The target was a bacterial type-4 uracil-DNA glycosylase.

Target sequence: MSFDKTWANLSETVKECQKCSLCDTRNHTVFGEGDVNAKLFFVGEAPGKDEDLSGKPFVGRAGKLLTKMIIAMGLQREDVFIANILKCRPPDNRNPSSEEIEKCVPYLKRQISIIQPKILCTLGSFATKTLLEEETPISKLRGKVYSYEGVSLVPTFHPAYLLRNASMKAKAWQDLQLVMKLLDTR

Starting nanobody, numbered sequentially along the chain: QVQLQESGGGSVQAGGSLTLSCAASGYTISNPIFGWFRQAPGKENEGVAAISSLIGRTTYADSVKGRFTISRDNAKDTVYLRMNSLKPEDTAIYYCASIRVDFLTDEIFIYWGQGTQVTVSS

Co-folded model of the target and the binder:
């Protein structure tokens, strides 16, 4: 199956997914968005209210900050790929359950295997812990380079956390500089 | 400390060409944008061209579009401005700049080079 048909098939599968109870409360699934050939792939936790209504990732207040972070790196949103661990919004933006993650994360892992990015940048504890299978807090994991199935992974704070904790922006910027350095290697 | 060093300036007749170089030393690839700016006598500083260091996306001022080309050599940490079809109006001191934007405050941080004179005679 060609790349375009494989990607389209995955997108359609996610659009109609009923594997967990979140299908009963979502308005739209949020597959992800960006360059299917991207070298840089941002991974967040789950859709919020605005994402659920639009079907697009990171479009609310936290999403607008992510866009500014991308622009600060000298990139545009269309240069990267953006997705979440979950494709469906948990009610009232509660944290994802272990069952929801287990049922949904295979879609993200498939997206990573198809895109084959050079760098994964995980945004916050849930994305980082899920992909690294690691319980260590984001504050101790950030600032370093890890590996997910041969892909370099750089964890940083979630933009929603940065909106509430502006003092942490310098550390987040250091993490993005690390990503930029890794992207620039030959 | 970041240092930006321009070279390649000089005098040329209208219609001629020059290529400016900007070498970065003591510098990490942590600033994502390089640009060329110019200041003509008695005029305000003007952005000329910019390039994203990571993906090579370029932008140009309308006054130079189609005549000037910005490029970079990642292996040498060098940015170039190739200037063709030069006009007397292009006479200015040209500055290389390394640019970063604070993503929370939108504050712009610019590291400037020393400048190189370009003079275009009619």
């Amino acid at each position: 199956m060609s790349f375009d048909k494989t990607w389209a098939n995955l997108s359609e599968t996610v659009k109609e997914c009923q594997k967990c109870s979140l299908c009963d409360t979502r308005n739209h699934t949020v597959f992800g968005e960006g360059d299917v050939n991207a070298k840089l792939f941002f991974v967040g936790e789950a859709p919020g209210k605005d994402e659920d209504l639009s079907g697009k990732p990171f479009v609310g207040r936290a999403g607008k900050l992510l866009t500014k972070m991308i622009i600060a790196m000298g990139l545009q949103r269309e240069d990267v790929f953006i997705a979440n661990i979950l494709k469906c919004r948990p009610p009232d933006n509660r944290n994802p359950s272990s069952e929801e993650i287990e049922k949904c994360v295979p879609y993200l892992k498939r997206q990573i295997s198809i895109i084959q990015p050079k760098i994964l940048c995980t945004l916050g504890s849930f994305a980082t812990k899920t992909l690294l299978e690691e319980e260590t807090p984001i504050s101790k994991l950030r600032g370093k380079v890890y590996s997910y199935e041969g892909v370099s992974l750089v964890p940083t704070f979630h933009p929603a956390y940065l909106l509430r904790n502006a003092s942490m922006k310098a550390k987040a910027w250091q993490d993005l500089q690390l990503v930029m350095k890794l992207l620039d290697t030959r | 400390q970041v240092q930006l060093q321009e070279s390649g300036g000089g005098s040329v007749q209208a219609g001629g060409s020059l290529t400016l170089s900007c070498a970065a030393s003591g510098y990490t690839i942590s600033n994502p944008i390089f640009g060329w700016f110019r200041q003509a006598p008695g005029k305000e500083n003007e952005g000329v061209a910019a390039i994203s260091s990571l993906i090579g996306r370029t932008t140009y001022a309308d006054s130079v579009k189609g005549r000037f080309t910005i490029s970079r050599d990642n292996a040498k940490d060098t940015v170039y401005l190739r200037m063709n079809s030069l006009k007397p109006e292009d006479t200015a001191i040209y500055y290389c700049a390394s640019i970063r934007v604070d993503f929370l405050t939108d504050e712009i941080f610019i590291y400037w080079g020393q400048g190189t004179q370009v003079t275009v005679s009619s």

Every structure and binding effect described here was predicted by computation rather than measured.

## Candidate 1: L54P and D102Y

Mutating the starting nanobody with L54P in CDR2 and D102Y in CDR3 gave a large predicted loss. Binder L54 had rested against the target's hydrophobic L75, M180 and L183, while D102 had no stable contact. The variant could not be placed reliably. Proline may have distorted the loop, but its effect could not be separated from the tyrosine's.

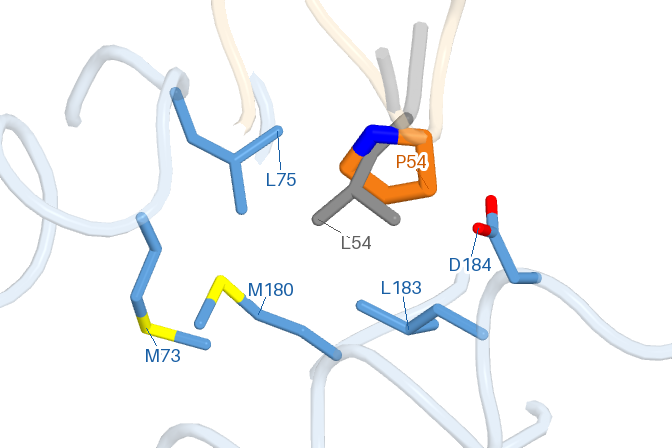
L54P near target L75, M180 and L183, with the old side chain gray, the new one orange and target residues blue. The close-ups each come from a single predicted structure, whose polar contacts are dashed; some don't hold up in repeat predictions, and the text doesn't count them.

## Candidate 2: I29F and F103Y

With I29F in CDR1 and F103Y in CDR3, predicted binding was essentially unchanged. Binder F29 kept isoleucine's contact with target D184 and added M180. Binder F103 had sat among target L65, K68, M69, A72, K169 and W173. Tyrosine kept all but K68 and hydrogen-bonded to the K169 backbone. These additions brought no net benefit, and the starting design remained the current lead.

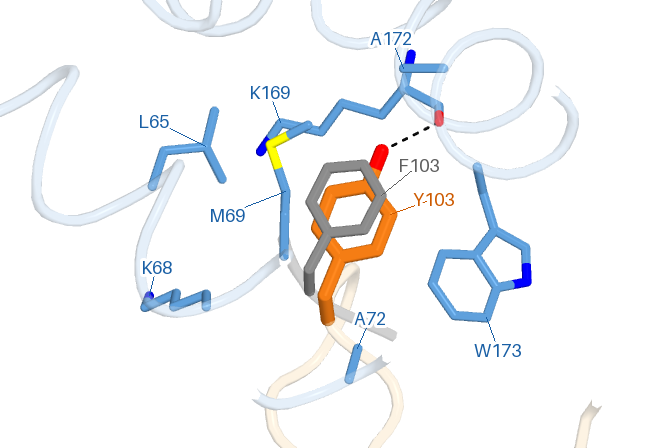
F103Y among target L65, K68, M69, A72, K169 and W173.

## Candidate 3: L54Y and D102Y

The combination of L54Y and D102Y was predicted to be harmful and was dropped. Again no reliable pose emerged. Tyrosine may have been too bulky for leucine's place against target L75, M180 and L183, but D102Y, shared with candidate 1, could have contributed to both losses.

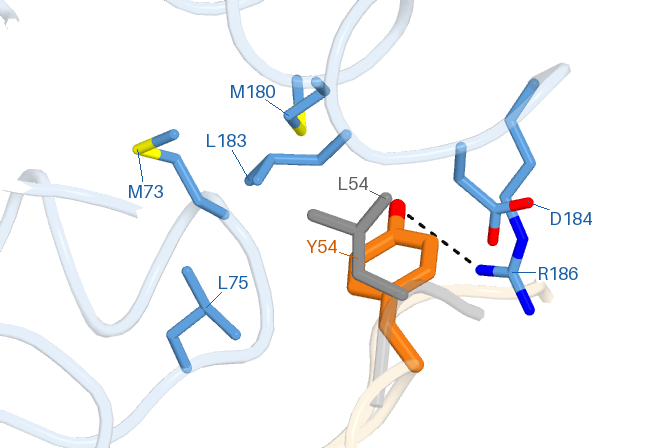
L54Y near target L75, M180 and L183.

## Candidate 4: L104N

L104N in CDR3 weakened predicted binding and was not kept. Binder L104 had lain against target K169, whose side chain offers a hydrocarbon stretch below its charged tip. With asparagine the pose was uncertain, so new contacts could not be assigned. A short polar amide was probably a poor substitute for that hydrophobic packing.

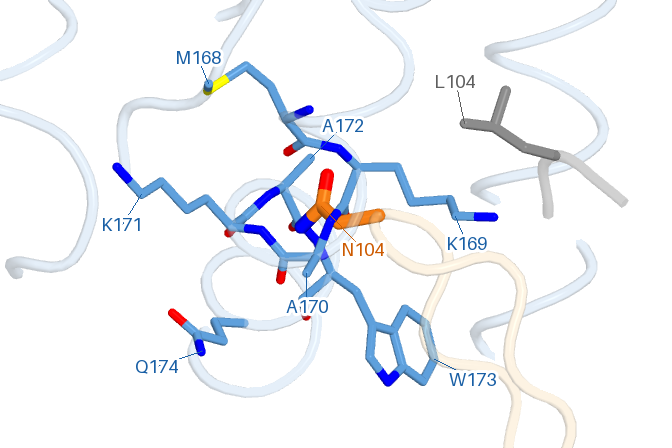
L104N near target K169, A170 and W173, with the variant laid onto the earlier design's pose.

## Candidate 5: L54I and L104I

L54I together with L104I improved predicted binding, and this design became the current lead. Binder I54 gave up target L75 but held M180 and L183, while I104 added A170 to the K169 contact. Elsewhere, binder S30 hydrogen-bonded to target Q177, binder V101 met target I71, and binder D106 packed against target K68. Isoleucine stays hydrophobic while branching closer to the backbone, which may have seated the loops better. Neither mutation could be credited individually.

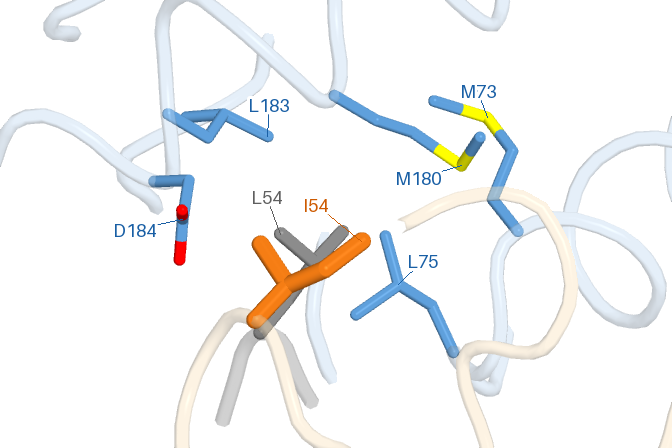
L54I beside target L75, M180 and L183.

## Candidate 6: F103W and D106N

The design carrying F103W and D106N, both in CDR3, was expected to be a weaker binder than the current lead and was set aside. Tryptophan touched the same target residues as phenylalanine, so its extra bulk reached nothing new. Binder N106 still lay against target K68 but, being neutral, lost the salt bridge. Either crowding or the missing charge could have been responsible.

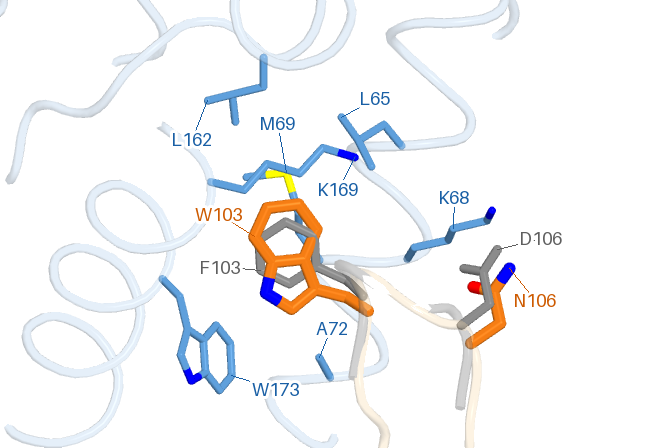
F103W and D106N near target L65, K68, M69, K169 and W173.

## Candidate 7: P32R and I55G

P32R in CDR1 and I55G in CDR2 produced a large predicted gain and were carried forward as the current lead. Binder P32 had contacted target M73 and G74, whereas arginine only grazed G74. Binder I55 had pressed against target L75 and D79, which glycine merely brushed, along with K39 and L183.

The nanobody also shifted on the target. Binder N31 reached target M180, and binder I33 reached the target's loop residues L75 and Q76. Binder I29 left target M180, while binder S30 and S52 lost their hydrogen bonds to target Q177 and G74, respectively. Since neither new residue made much contact, the benefit probably came from the new seating, perhaps allowed by removing a rigid proline, a bulky isoleucine or both.

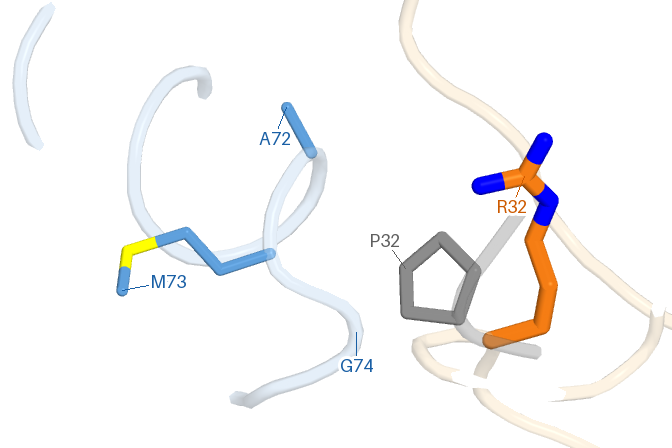
P32R beside target A72, M73 and G74.

## Candidate 8: I104L and D106N

Pairing I104L with D106N was predicted to be harmless, with no gain to displace the current lead. Binder L104 kept target A170 and W173 and added K169. Binder N106 replaced the salt bridge to target K68 with a hydrogen bond. Binder F103 gained a backbone hydrogen bond to target K169 but left A172, and binder N31 left target M180. The tolerance of D106N here hinted that tryptophan had been the burden in candidate 6, although the background differed.

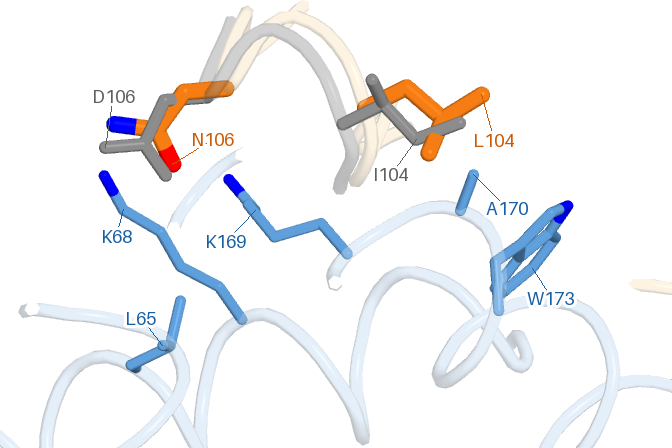
I104L and D106N near target K68, K169, A170 and W173.

## Candidate 9: N31Q and R32Y

Predicted binding was reduced by N31Q and R32Y in CDR1, so neither was retained. Binder N31 had contacted target M180 and formed a backbone-to-backbone hydrogen bond with G74. The longer glutamine lost both and only skimmed M73 and G74. Binder Y32, like arginine, hardly reached target G74. The contacts pointed toward position 31, though the two mutations were not tested separately.

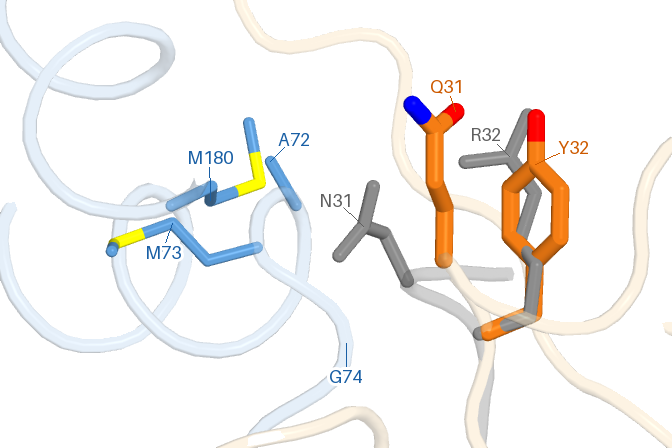
N31Q and R32Y near target M73, G74 and M180.

## Candidate 10: N31D

N31D alone left predicted binding about the same, and the current lead stood. Aspartate, close to asparagine in size, stayed against target M180 but lacked the backbone hydrogen bond to G74. Binder F103 also lost target A172. Side-chain length at position 31 therefore seemed more important than charge or that hydrogen bond.

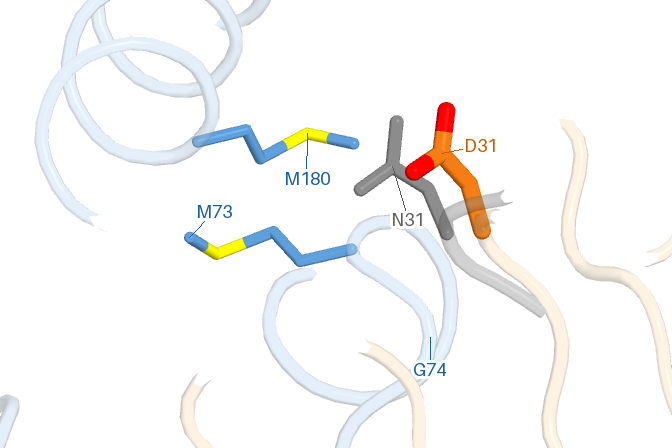
N31D near target M73, G74 and M180.

## Candidate 11: D106E

D106E was predicted to be helpful and gave the next current lead. Binder D106 had packed and formed a salt bridge with target K68 alone. Glutamate formed salt bridges with both K68 and K169 and packed against them and L65, although binder F103 lost target A172. The extra methylene probably let the carboxylate span lysines on separate target helices, a reach that aspartate and asparagine lacked.

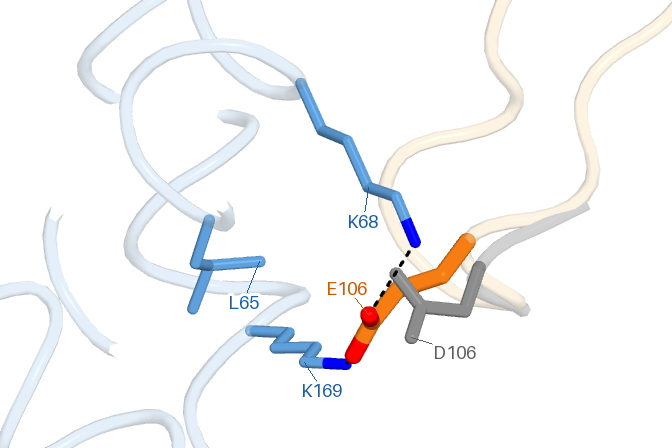
D106E among target L65, K68 and K169.

## Candidate 12: G56A and F103P

G56A in CDR2 combined with F103P made predicted binding much weaker, and both were discarded. Binder F103 had nestled among target L65, M69, L162, K169 and W173, but proline reached only A72 and W173. Binder A56 lost glycine's faint contacts with target L75 and D79. The pose moved, separating binder I54 from target D184 and binder E106 from its packing against target K169, and breaking binder R57's backbone hydrogen bond to target D79. Removing the aromatic ring was a likely cause, though alanine may have contributed.

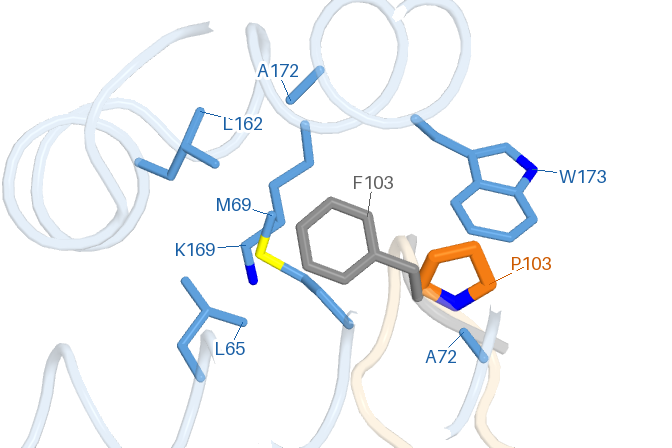
F103P near target L65, M69, A72, L162, K169 and W173.

## Candidate 13: G56R

On its own, G56R caused a large predicted loss and was not adopted. Arginine left target L75 and D79 and only brushed the like-charged K39. Binder R57 packed against target D79 but again lost its backbone hydrogen bond. Binder I33 lost target Q76, and binder I54 lost target D184. The similar disruption with alanine suggested that CDR2 needed glycine's small size or backbone freedom here.

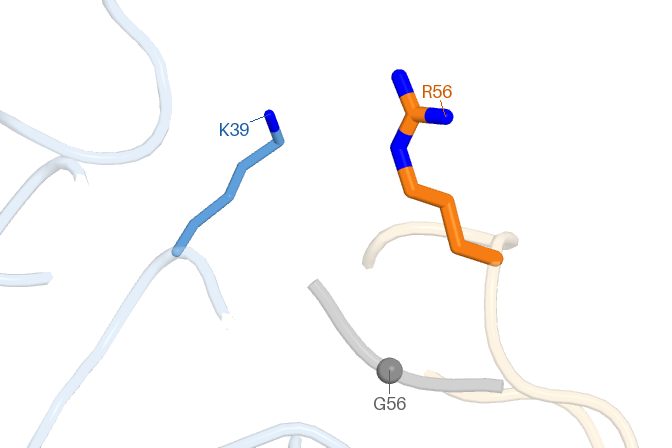
G56R near target K39, with the old binder laid onto the new pose.

## Candidate 14: N31D and I104L

With N31D and I104L together, predicted binding was effectively unchanged, leaving the current lead in place. Binder D31 kept target M180, and binder L104 matched isoleucine's contacts with target K169 and A170. Binder I108 newly touched target K68 without evident benefit. Both swaps preserved size, consistent with their earlier tolerance.

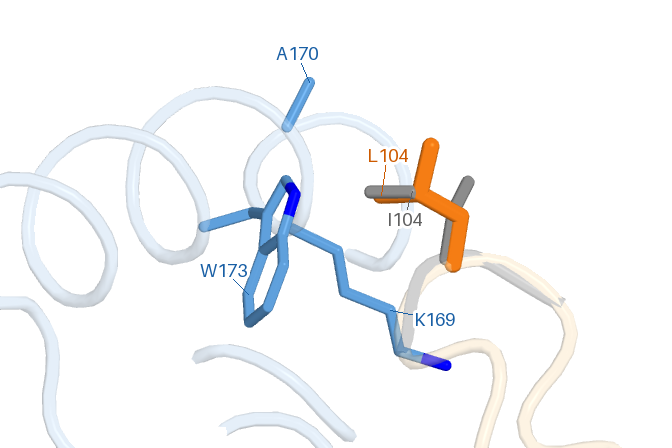
I104L beside target K169, A170 and W173.

## Candidate 15: S52D

S52D in CDR2 was predicted to be very harmful and was not carried forward. Binder S52 had touched target L75 and hydrogen-bonded to D79. Aspartate kept L75 but replaced that bond with a negative charge next to D79, probably causing repulsion. Binder R57 lost its backbone hydrogen bond to target D79, binder I54 traded target D184 for L75, and binder I99 left target I71.

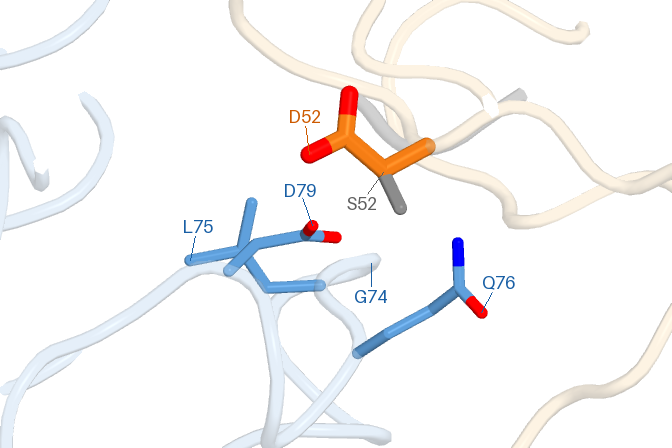
S52D near target L75 and D79.

## What the target favored

Candidate 11 was the best design overall. It carried P32R, L54I, I55G, L104I and D106E, had a confidently modelled interface, and was expected to be a much stronger binder than the start.

Final sequence: QVQLQESGGGSVQAGGSLTLSCAASGYTISNRIFGWFRQAPGKENEGVAAISSIGGRTTYADSVKGRFTISRDNAKDTVYLRMNSLKPEDTAIYYCASIRVDFITEEIFIYWGQGTQVTVSS

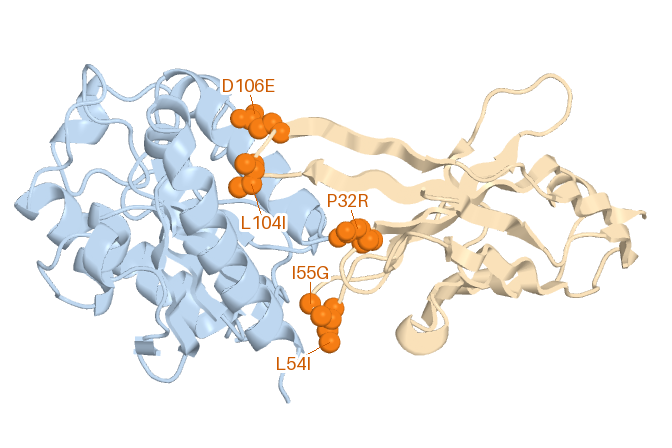
The final complex, with the target pale blue, the binder pale orange and side chains differing from the start shown as orange spheres.

Against the target's helices, the predictions favored an aromatic residue at binder position 103, with phenylalanine fitting among L65, M69, L162, K169 and W173. They also favored isoleucine or leucine at 104, against target K169 and A170, and glutamate at 106, bridging target K68 and K169. Binder I99 and V101 added hydrophobic cover over target I71.

Around the target's G74–Q76 loop and D79, the predictions favored a compact CDR2, with serine at 52, isoleucine at 54 and glycine at 55 and 56, alongside R32 in CDR1. Binder I33 packed against that loop, binder S53 hydrogen-bonded to the target backbone at M73 and G74, and binder R57 formed a salt bridge with target D79. Asparagine or aspartate suited position 31, against target M180.

The clearest things to avoid, by prediction, were a negative charge at 52, arginine at 56 and a short polar residue at 104. Proline or tyrosine at 54, proline or tryptophan at 103, glutamine at 31, alanine at 56 and tyrosine at 32 or 102 were also suspect, though each appeared only alongside another mutation.